# Fitting a minibinder to acyl-CoA thioesterase II

A leucine sits in a loop of Streptomyces acyl-CoA thioesterase II, beside strands that mix aromatic, aliphatic and charged side chains. This is our target site, and a 63-residue minibinder meets it with two helices and a loop. Every structure and outcome here is a computed prediction, untested by experiment.

Target sequence: MRAAGPEAAPRRDGKALRMGIQPWSSVKYQDNREAPSTRVSVVMDPVPAGRLLIVEHLSGYAAIGQDDVVDEIWASDGGTQQVQLPVHFASRPLNYGGGLGVARNHQFGSPVRLYVAGGAVITVSVDANTAGFVLAKVVGQLVDP

Starting binder: MSSFESLTEDEKAIFEFLRRQFRFAMSQVGGDPDSEEARDIREQFRRILSFFPDDVIEELFRQ

Here is the predicted structure of the unmutated complex.
Amino acid sequence: MRAAGPEAAPRRDGKALRMGIQPWSSVKYQDNREAPSTRVSVVMDPVPAGRLLIVEHLSGYAAIGQDDVVDEIWASDGGTQQVQLPVHFASRPLNYGGGLGVARNHQFGSPVRLYVAGGAVITVSVDANTAGFVLAKVVGQLVDP
Amino acid sequence: MSSFESLTEDEKAIFEFLRRQFRFAMSQVGGDPDSEEARDIREQFRRILSFFPDDVIEELFRQ
């Protein structure tokens, strides 16, 4: 007979009771409109020490100069957990001011399954010739490692 | 408590950034708030703001 589901019941180590699953998210932006560059990166909140983050969804918006295209959008934990993120659509041009000026906003994102250790930092990066700003959101669950 | 008050500090910072960009974009449109350009700007920002609760999104458009 095999038990399913709550087999991840809290482990007791004599110091503290480790518990459960906690929803977790981080939302950040990076604004490089004044000096667009070949890469704009968003640094998410660090994964809390002593926990494991199961990343379930990554998404966001990237403003890229109107005559430019996205080379790549991807996320990394700085180690083995990496994923490329698809662009779903790009907007009509809009003036965002600054050095970027007129740009198209690109919606990107995907459900994912990444396992990110406590203390690690997820970075979402956009590569293009004229990347101006990026808004990114990470959604997942914290679990005990 | 309003939905805005329940936003995190990072969410509030993103909202303020988007509000500034929205106001800048709207300032580029002539005086007709019902023009195709004005409607397109609102549609584009509604999509970007989909991270936020509806009442927060509508607050951005009221200002």
């Amino acid at each position: 007979m095999r038990a399913a589901g709550p087999e991840a019941a809290p482990r007791r180590d004599g110091k503290a009771l480790r518990m459960g699953i906690q929803p977790w998210s981080s939302v950040k932006y990076q604004d490089n409109r004044e000096a667009p560059s070949t890469r704009v990166s968003v640094v998410m909140d660090p994964v809390p020490a002593g926990r494991l983050l199961i990343v379930e969804h990554l998404s966001g918006y990237a403003a890229i100069g109107q005559d430019d295209v996205v080379d790549e959008i991807w996320a990394s934990d700085g180690g083995t957990q990496q994923v490329q993120l698809p662009v779903h659509f790009a907007s009509r041009p809009l003036n965002y001011g600054g050095g970027l000026g007129v740009a198209r906003n690109h919606q990107f994102g995907s459900p994912v399954r990444l396992y990110v250790a406590g203390g690690a930092v997820i970075t979402v990066s956009v590569d293009a010739n004229t990347a101006g700003f990026v808004l990114a959101k990470v959604v997942g669950q914290l679990v005990d490692p | 408590m309003s939905s805005f008050e329940s936003l995190t500090e990072d969410e509030k910072a993103i909202f303020e950034f988007l509000r500034r960009q929205f106001r800048f974009a709207m300032s580029q449109v002539g005086g007709d708030p019902d023009s195709e350009e004005a409607r397109d700007i609102r549609e584009q920002f509604r999509r970007i703001l989909s991270f936020f609760p509806d009442d927060v999104i509508e607050e951005l458009f009221r200002q």

Each candidate adds mutations to the parent sequence, the best binder so far.

## Helix 1 and its surroundings

With E11M+I14M+F24H, predicted affinity falls sharply. In the parent sequence, E11 rests on target V27, I14 nestles among target V27, K28, Y29 and L135, and F24 covers target N95, Y96 and G97. The model cannot place this candidate reliably, so no single mutation can be blamed.

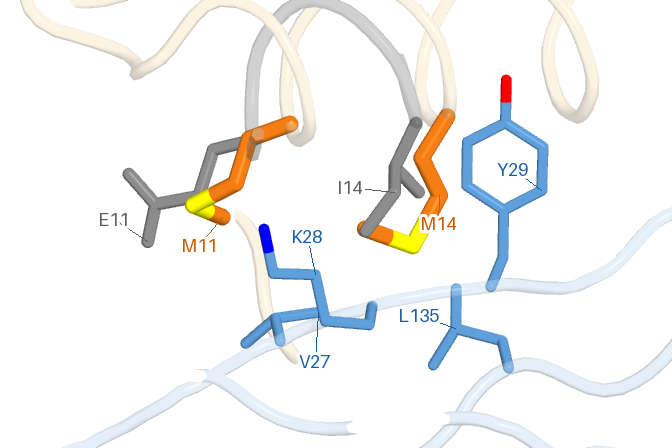
I14M and E11M near target V27, K28, Y29 and L135, with old side chains gray, new ones orange and target residues blue. Here and below, any dashes link polar atoms that lie close in one sampled model; a bond that most other predictions lack is treated as absent in the text.

F17V is predicted to impair binding. The phenylalanine spans target Y29, D31, R33 and F133, whereas valine reaches only the aromatic residues. Binder L18 picks up target F133, but binder Q21 loses its hydrogen bond to target R33. Valine seems too small for this broad patch.

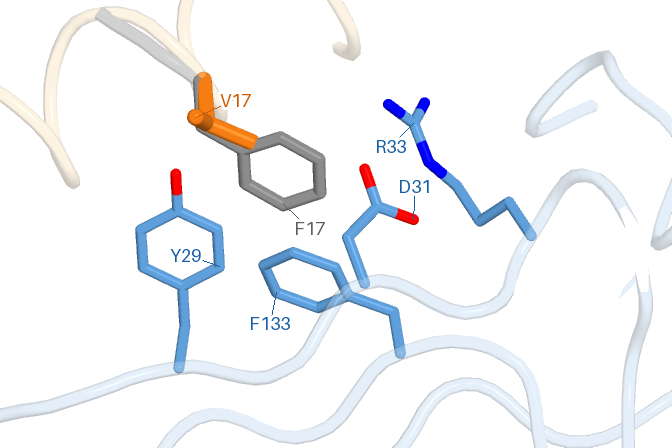
F17V beside target Y29, D31, R33 and F133.

E16L+F24Y+F51I is far less likely to bind, by the model. Position 16 makes no lasting contact either way, and Y24 keeps the phenylalanine's partners. In the binder's loop, however, F51 lies against target L135 and K137, while isoleucine only grazes V27 and K137. That lost packing is a plausible cause, though it is not isolated.

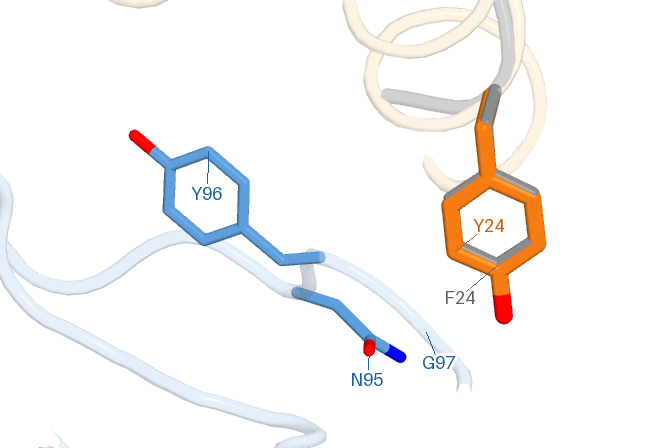
F24Y against target N95, Y96 and G97.

Predicted affinity drops steeply with A13I+I14V+A25R, and no dependable complex emerges. Isoleucine adds bulk near target Y29, valine shortens the well-packed I14, and arginine puts a long, charged chain where alanine meets the target's loop leucine, L94. Any of these could contribute.

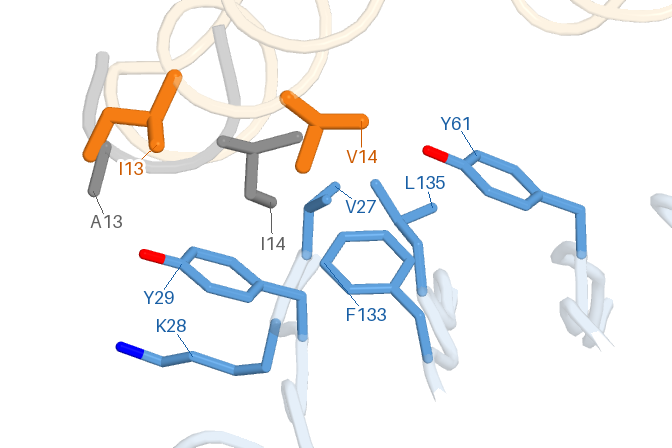
I14V and A13I near target V27, K28, Y29 and L135.

A13E leaves predicted affinity about the same. Glutamate leans on target Y29, which alanine only brushes, but the added contact brings no evident benefit. The starting binder remains the parent sequence.

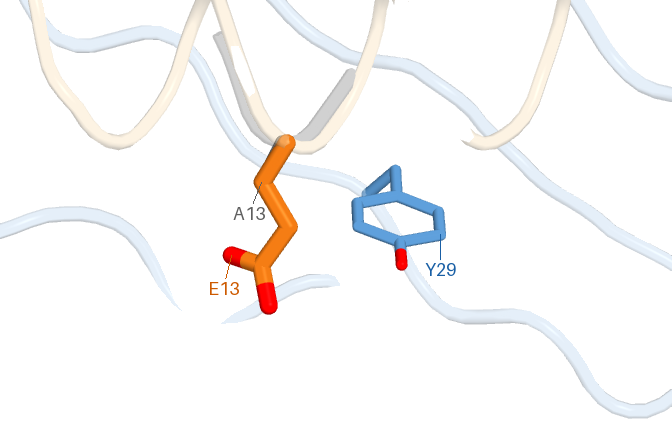
A13E beside target Y29.

## Across the target's strands

I48M, in helix 2, is predicted to improve binding. Methionine keeps isoleucine's contacts with target Y61 and N105 and also reaches F133, while binder R47 now packs against target Y61. A longer, unbranched chain probably fits better between these rings. This candidate becomes the parent sequence.

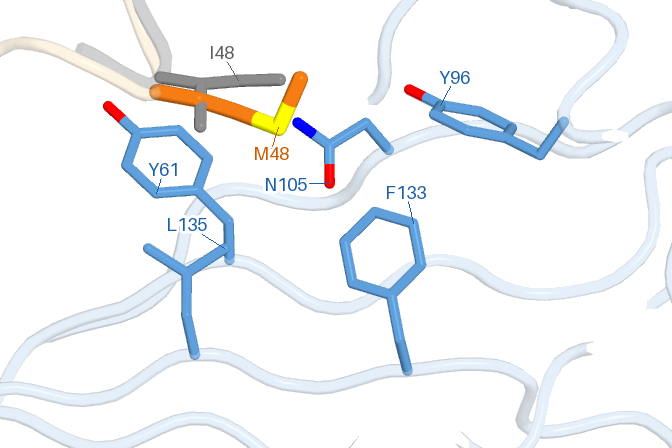
I48M among target Y61, Y96, N105, F133 and L135.

D10E causes a large fall in predicted affinity. At this helix 1 position, both acids form a salt bridge with target K28 and sit near the like charge of target D45. The contacts do not explain the loss.

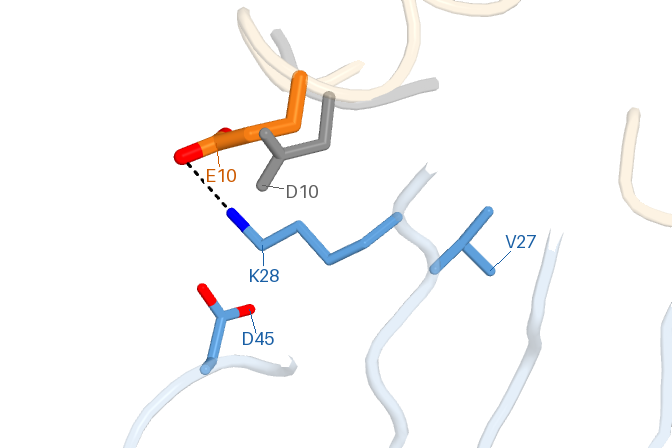
D10E near target V27, K28 and D45.

I14Y+I41L+F51L is predicted to impair binding severely, and its placement is uncertain. Tyrosine may crowd the space that I14 fills beside target Y29 and L135. But the leucines also replace I41, against target L94, and F51, now against target V27, L135 and K137, so the cause stays open.

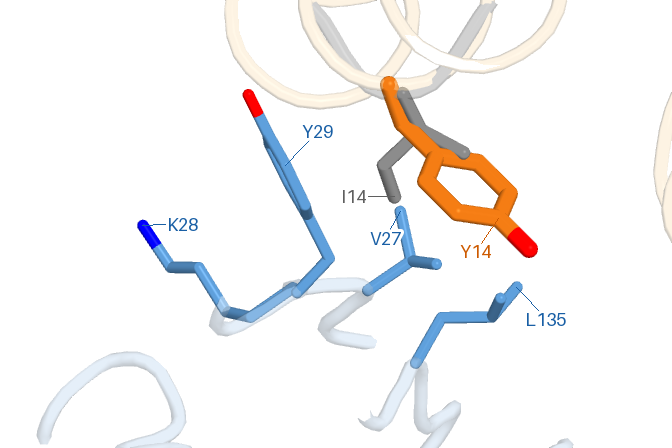
I14Y, laid onto the earlier design's pose, with target V27, K28, Y29 and L135.

The model finds F17V+F24I+R47K much less likely to bind, with no convincing arrangement on the target. Helix 1 gives up two interface rings, and lysine replaces the arginine lying against target Y61 and F89. F17V is unfavorable alone in the starting binder, but its share here is unknown.

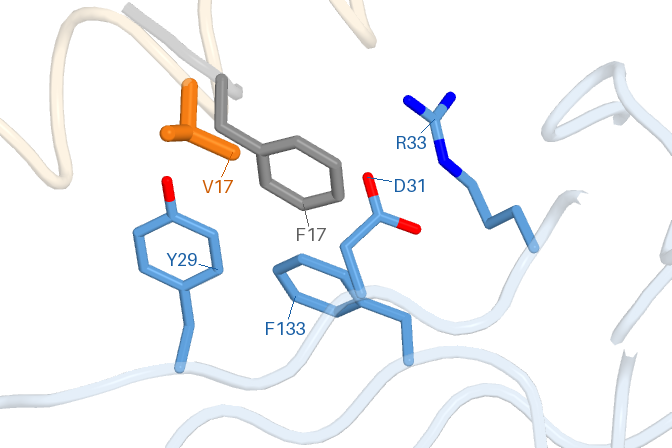
F17V with target Y29, D31, R33 and F133.

With F17Y+A25S+F45L, predicted affinity falls a long way. Y17 keeps the old ring's partners and adds a hydrogen bond to target R33. Meanwhile, binder A25 and F45 both rest on target L94, which serine merely skims and leucine no longer holds. Looser packing there may contribute.

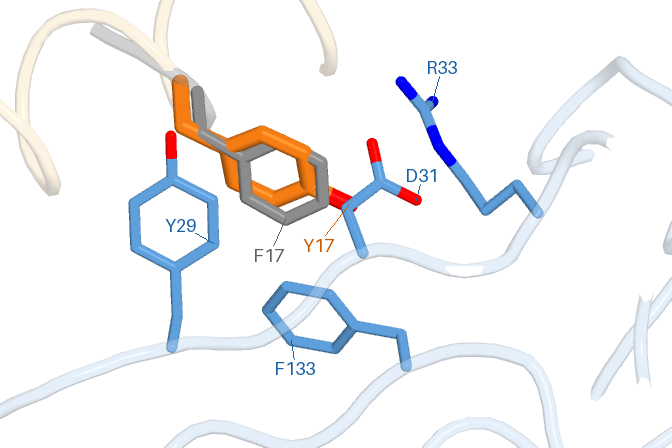
F17Y beside target Y29, D31, R33 and F133.

R20K+Q44Y+R47I is predicted to weaken binding greatly and yields no trustworthy complex. Binder R20 has no stable partner, making the helix 2 mutations likelier causes. Tyrosine replaces an amide that hydrogen-bonds to target S91 and the backbone of R92, and isoleucine lacks arginine's reach along target Y61 and F89.

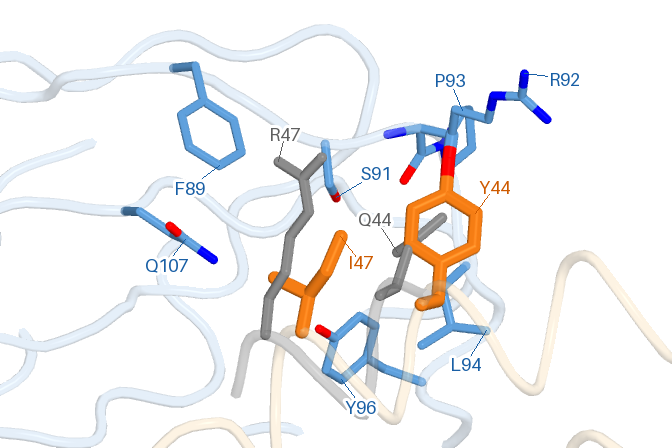
Q44Y and R47I near target F89, S91, R92 and L94.

F51D sharply lowers predicted affinity, leaving the model unsure where the binder sits. An acid might seem a natural partner for target K137, but the ring it replaces also covers target V27 and L135. This patch appears to favor nonpolar bulk, which can pack along a lysine's carbon chain too.

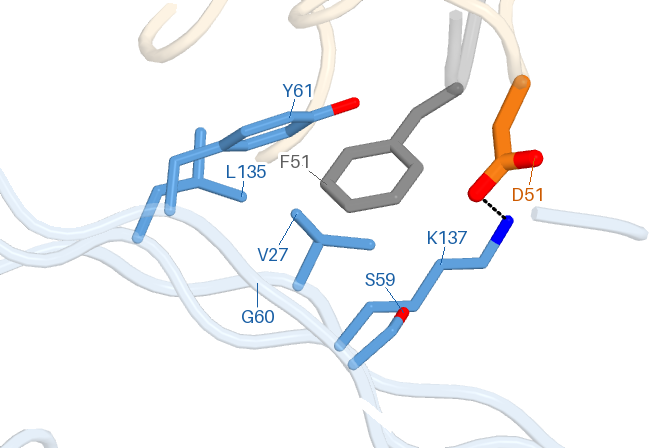
F51D near target V27, S59, Y61, L135 and K137.

F17Y alone is predicted to impair binding strongly. Tyrosine hydrogen-bonds to target D31 and R33 but stops packing against R33 and F133, and binder M48 also loses target F133. Accommodating the hydroxyl may disturb the fit, although the earlier candidate with Y17 keeps that packing and also fares poorly.

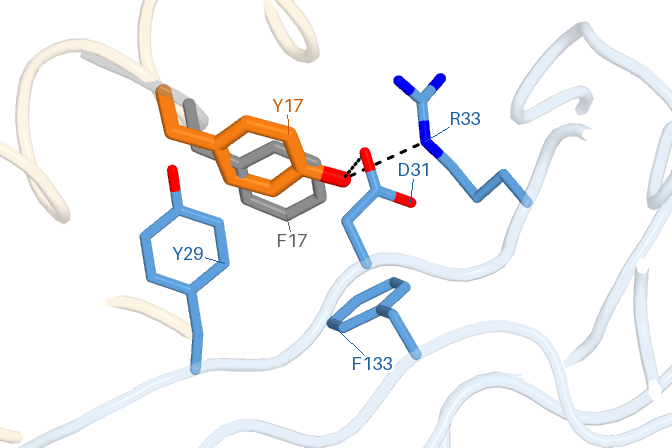
F17Y among target Y29, D31, R33 and F133.

## The L94 loop and the edges of the site

Predicted affinity rises with A25M+D40E+F45M. M25 extends from target L94 to Y96, and E40 settles against target R92 and L94, where aspartate only grazes R92. M45 gives up phenylalanine's contact with target L94. Elsewhere, binder Q44 switches its hydrogen bonding from target S91 and R92 to N105, binder Q21 bonds to the backbone of target Y96, and binder M48 reaches target L135.

Longer side chains seem to enclose the target loop more fully, though no mutation can take sole credit. All three join the parent sequence.

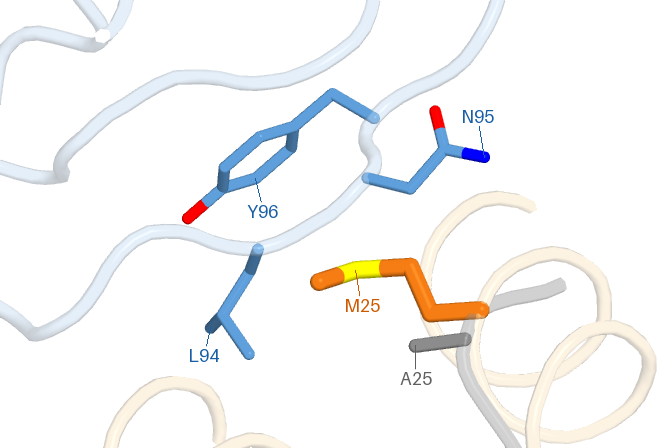
A25M beside target L94, N95 and Y96.

On this new background, A13E again leaves predicted binding essentially unchanged. Both side chains make only glancing contact with target Y29, and the mutation is not kept.

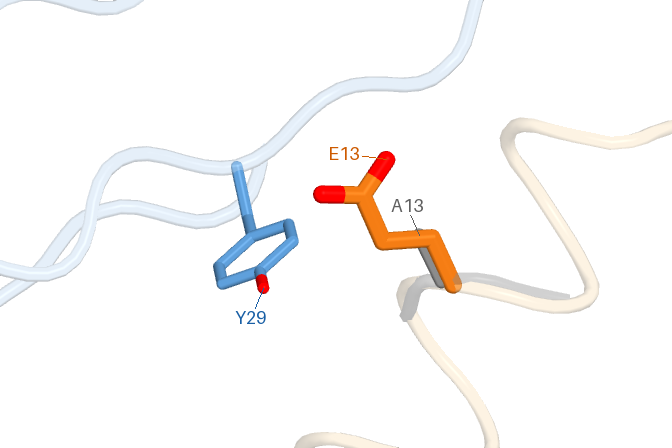
A13E near target Y29.

L18H makes binding far less likely, by the model. Leucine at this helix 1 position has no consistent target contact, while histidine packs against target Y61 and hydrogen-bonds to it. However, binder I14, Q21 and E40 lose packing with target K28, R33 and L94, respectively. The polar ring may gain its partner at the expense of the wider fit.

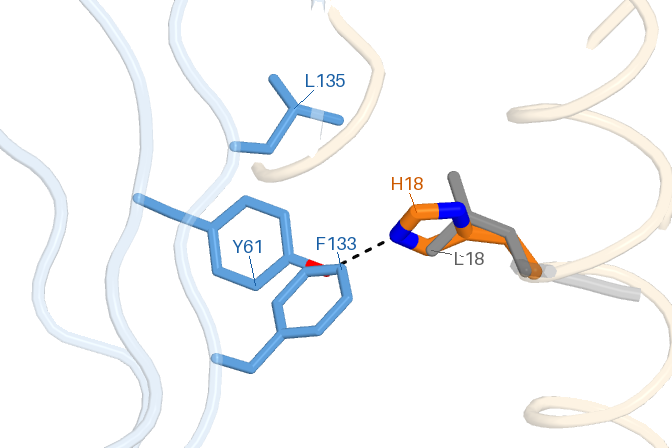
L18H near target Y61, F133 and L135.

Predicted affinity falls with F51N. Asparagine leaves target V27 and L135 and scarcely reaches K137, and binder M48 loses target L135 as well. As with the other replacements here, the missing ring is a reasonable explanation.

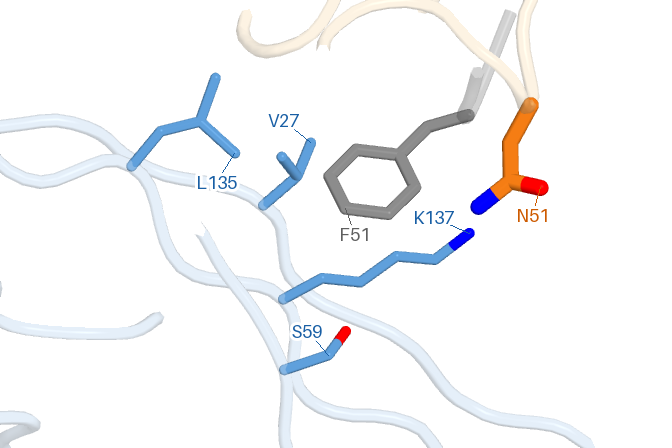
F51N near target V27, S59, L135 and K137.

E40Q is predicted to impair binding. Glutamine stays against target R92 but leaves L94, and binder Q44 loses its hydrogen bond to target N105. Since glutamate and glutamine are similar in size, a negative charge near the target's arginine may matter.

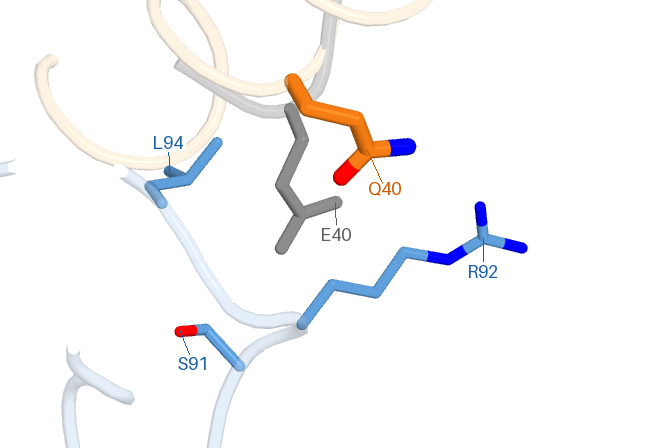
E40Q beside target S91, R92 and L94.

S2R+L18H+Q21L lowers predicted affinity. Position 2 stays out of steady contact, H18 again bonds to target Y61, and L21 touches target Y96 but cannot make glutamine's hydrogen bonds. Binder E40 and I41 both slip off target L94. The fall is smaller than with L18H alone, for reasons the contacts leave unclear.

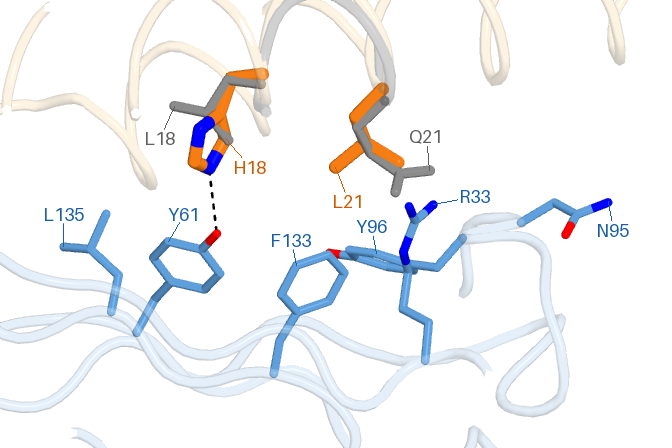
Q21L and L18H near target R33, Y61, Y96 and F133.

## What this target wants

The best design overall carries A25M+D40E+F45M+I48M. It is predicted to bind better than the starting binder, with a confidently modelled interface.

Final binder: MSSFESLTEDEKAIFEFLRRQFRFMMSQVGGDPDSEEAREIREQMRRMLSFFPDDVIEELFRQ

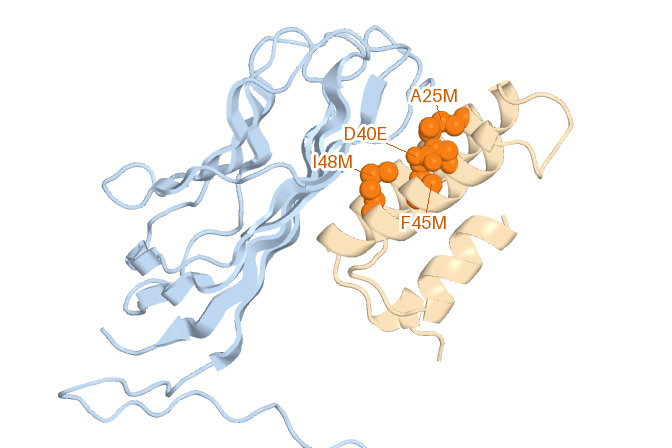
The final complex, with the target pale blue, the binder pale orange and side chains that differ from the start as orange spheres.

Over the target's strands, the predictions favor closely fitted nonpolar side chains: binder I14 against target V27, Y29 and L135, binder F17 across target Y29 and F133, a flexible M48 between target Y61 and F133, and binder F51 over target V27, L135 and K137. Aspartate is preferred to glutamate at binder position 10, opposite target K28.

Around the target's L94 loop, they favor a combination of reach and polar partners. Binder F24, M25 and I41 supply packing. Binder E36 forms a salt bridge with target R92, with a second acid, E40, alongside. The binder's amides Q21 and Q44 hydrogen-bond to target R33 and N105, respectively.

The predictions argue against valine or tyrosine at binder position 17, histidine at 18, small polar residues at 51 and neutralizing E40. A new hydrogen bond is no guarantee of better predicted affinity here, particularly when existing packing is lost along with it.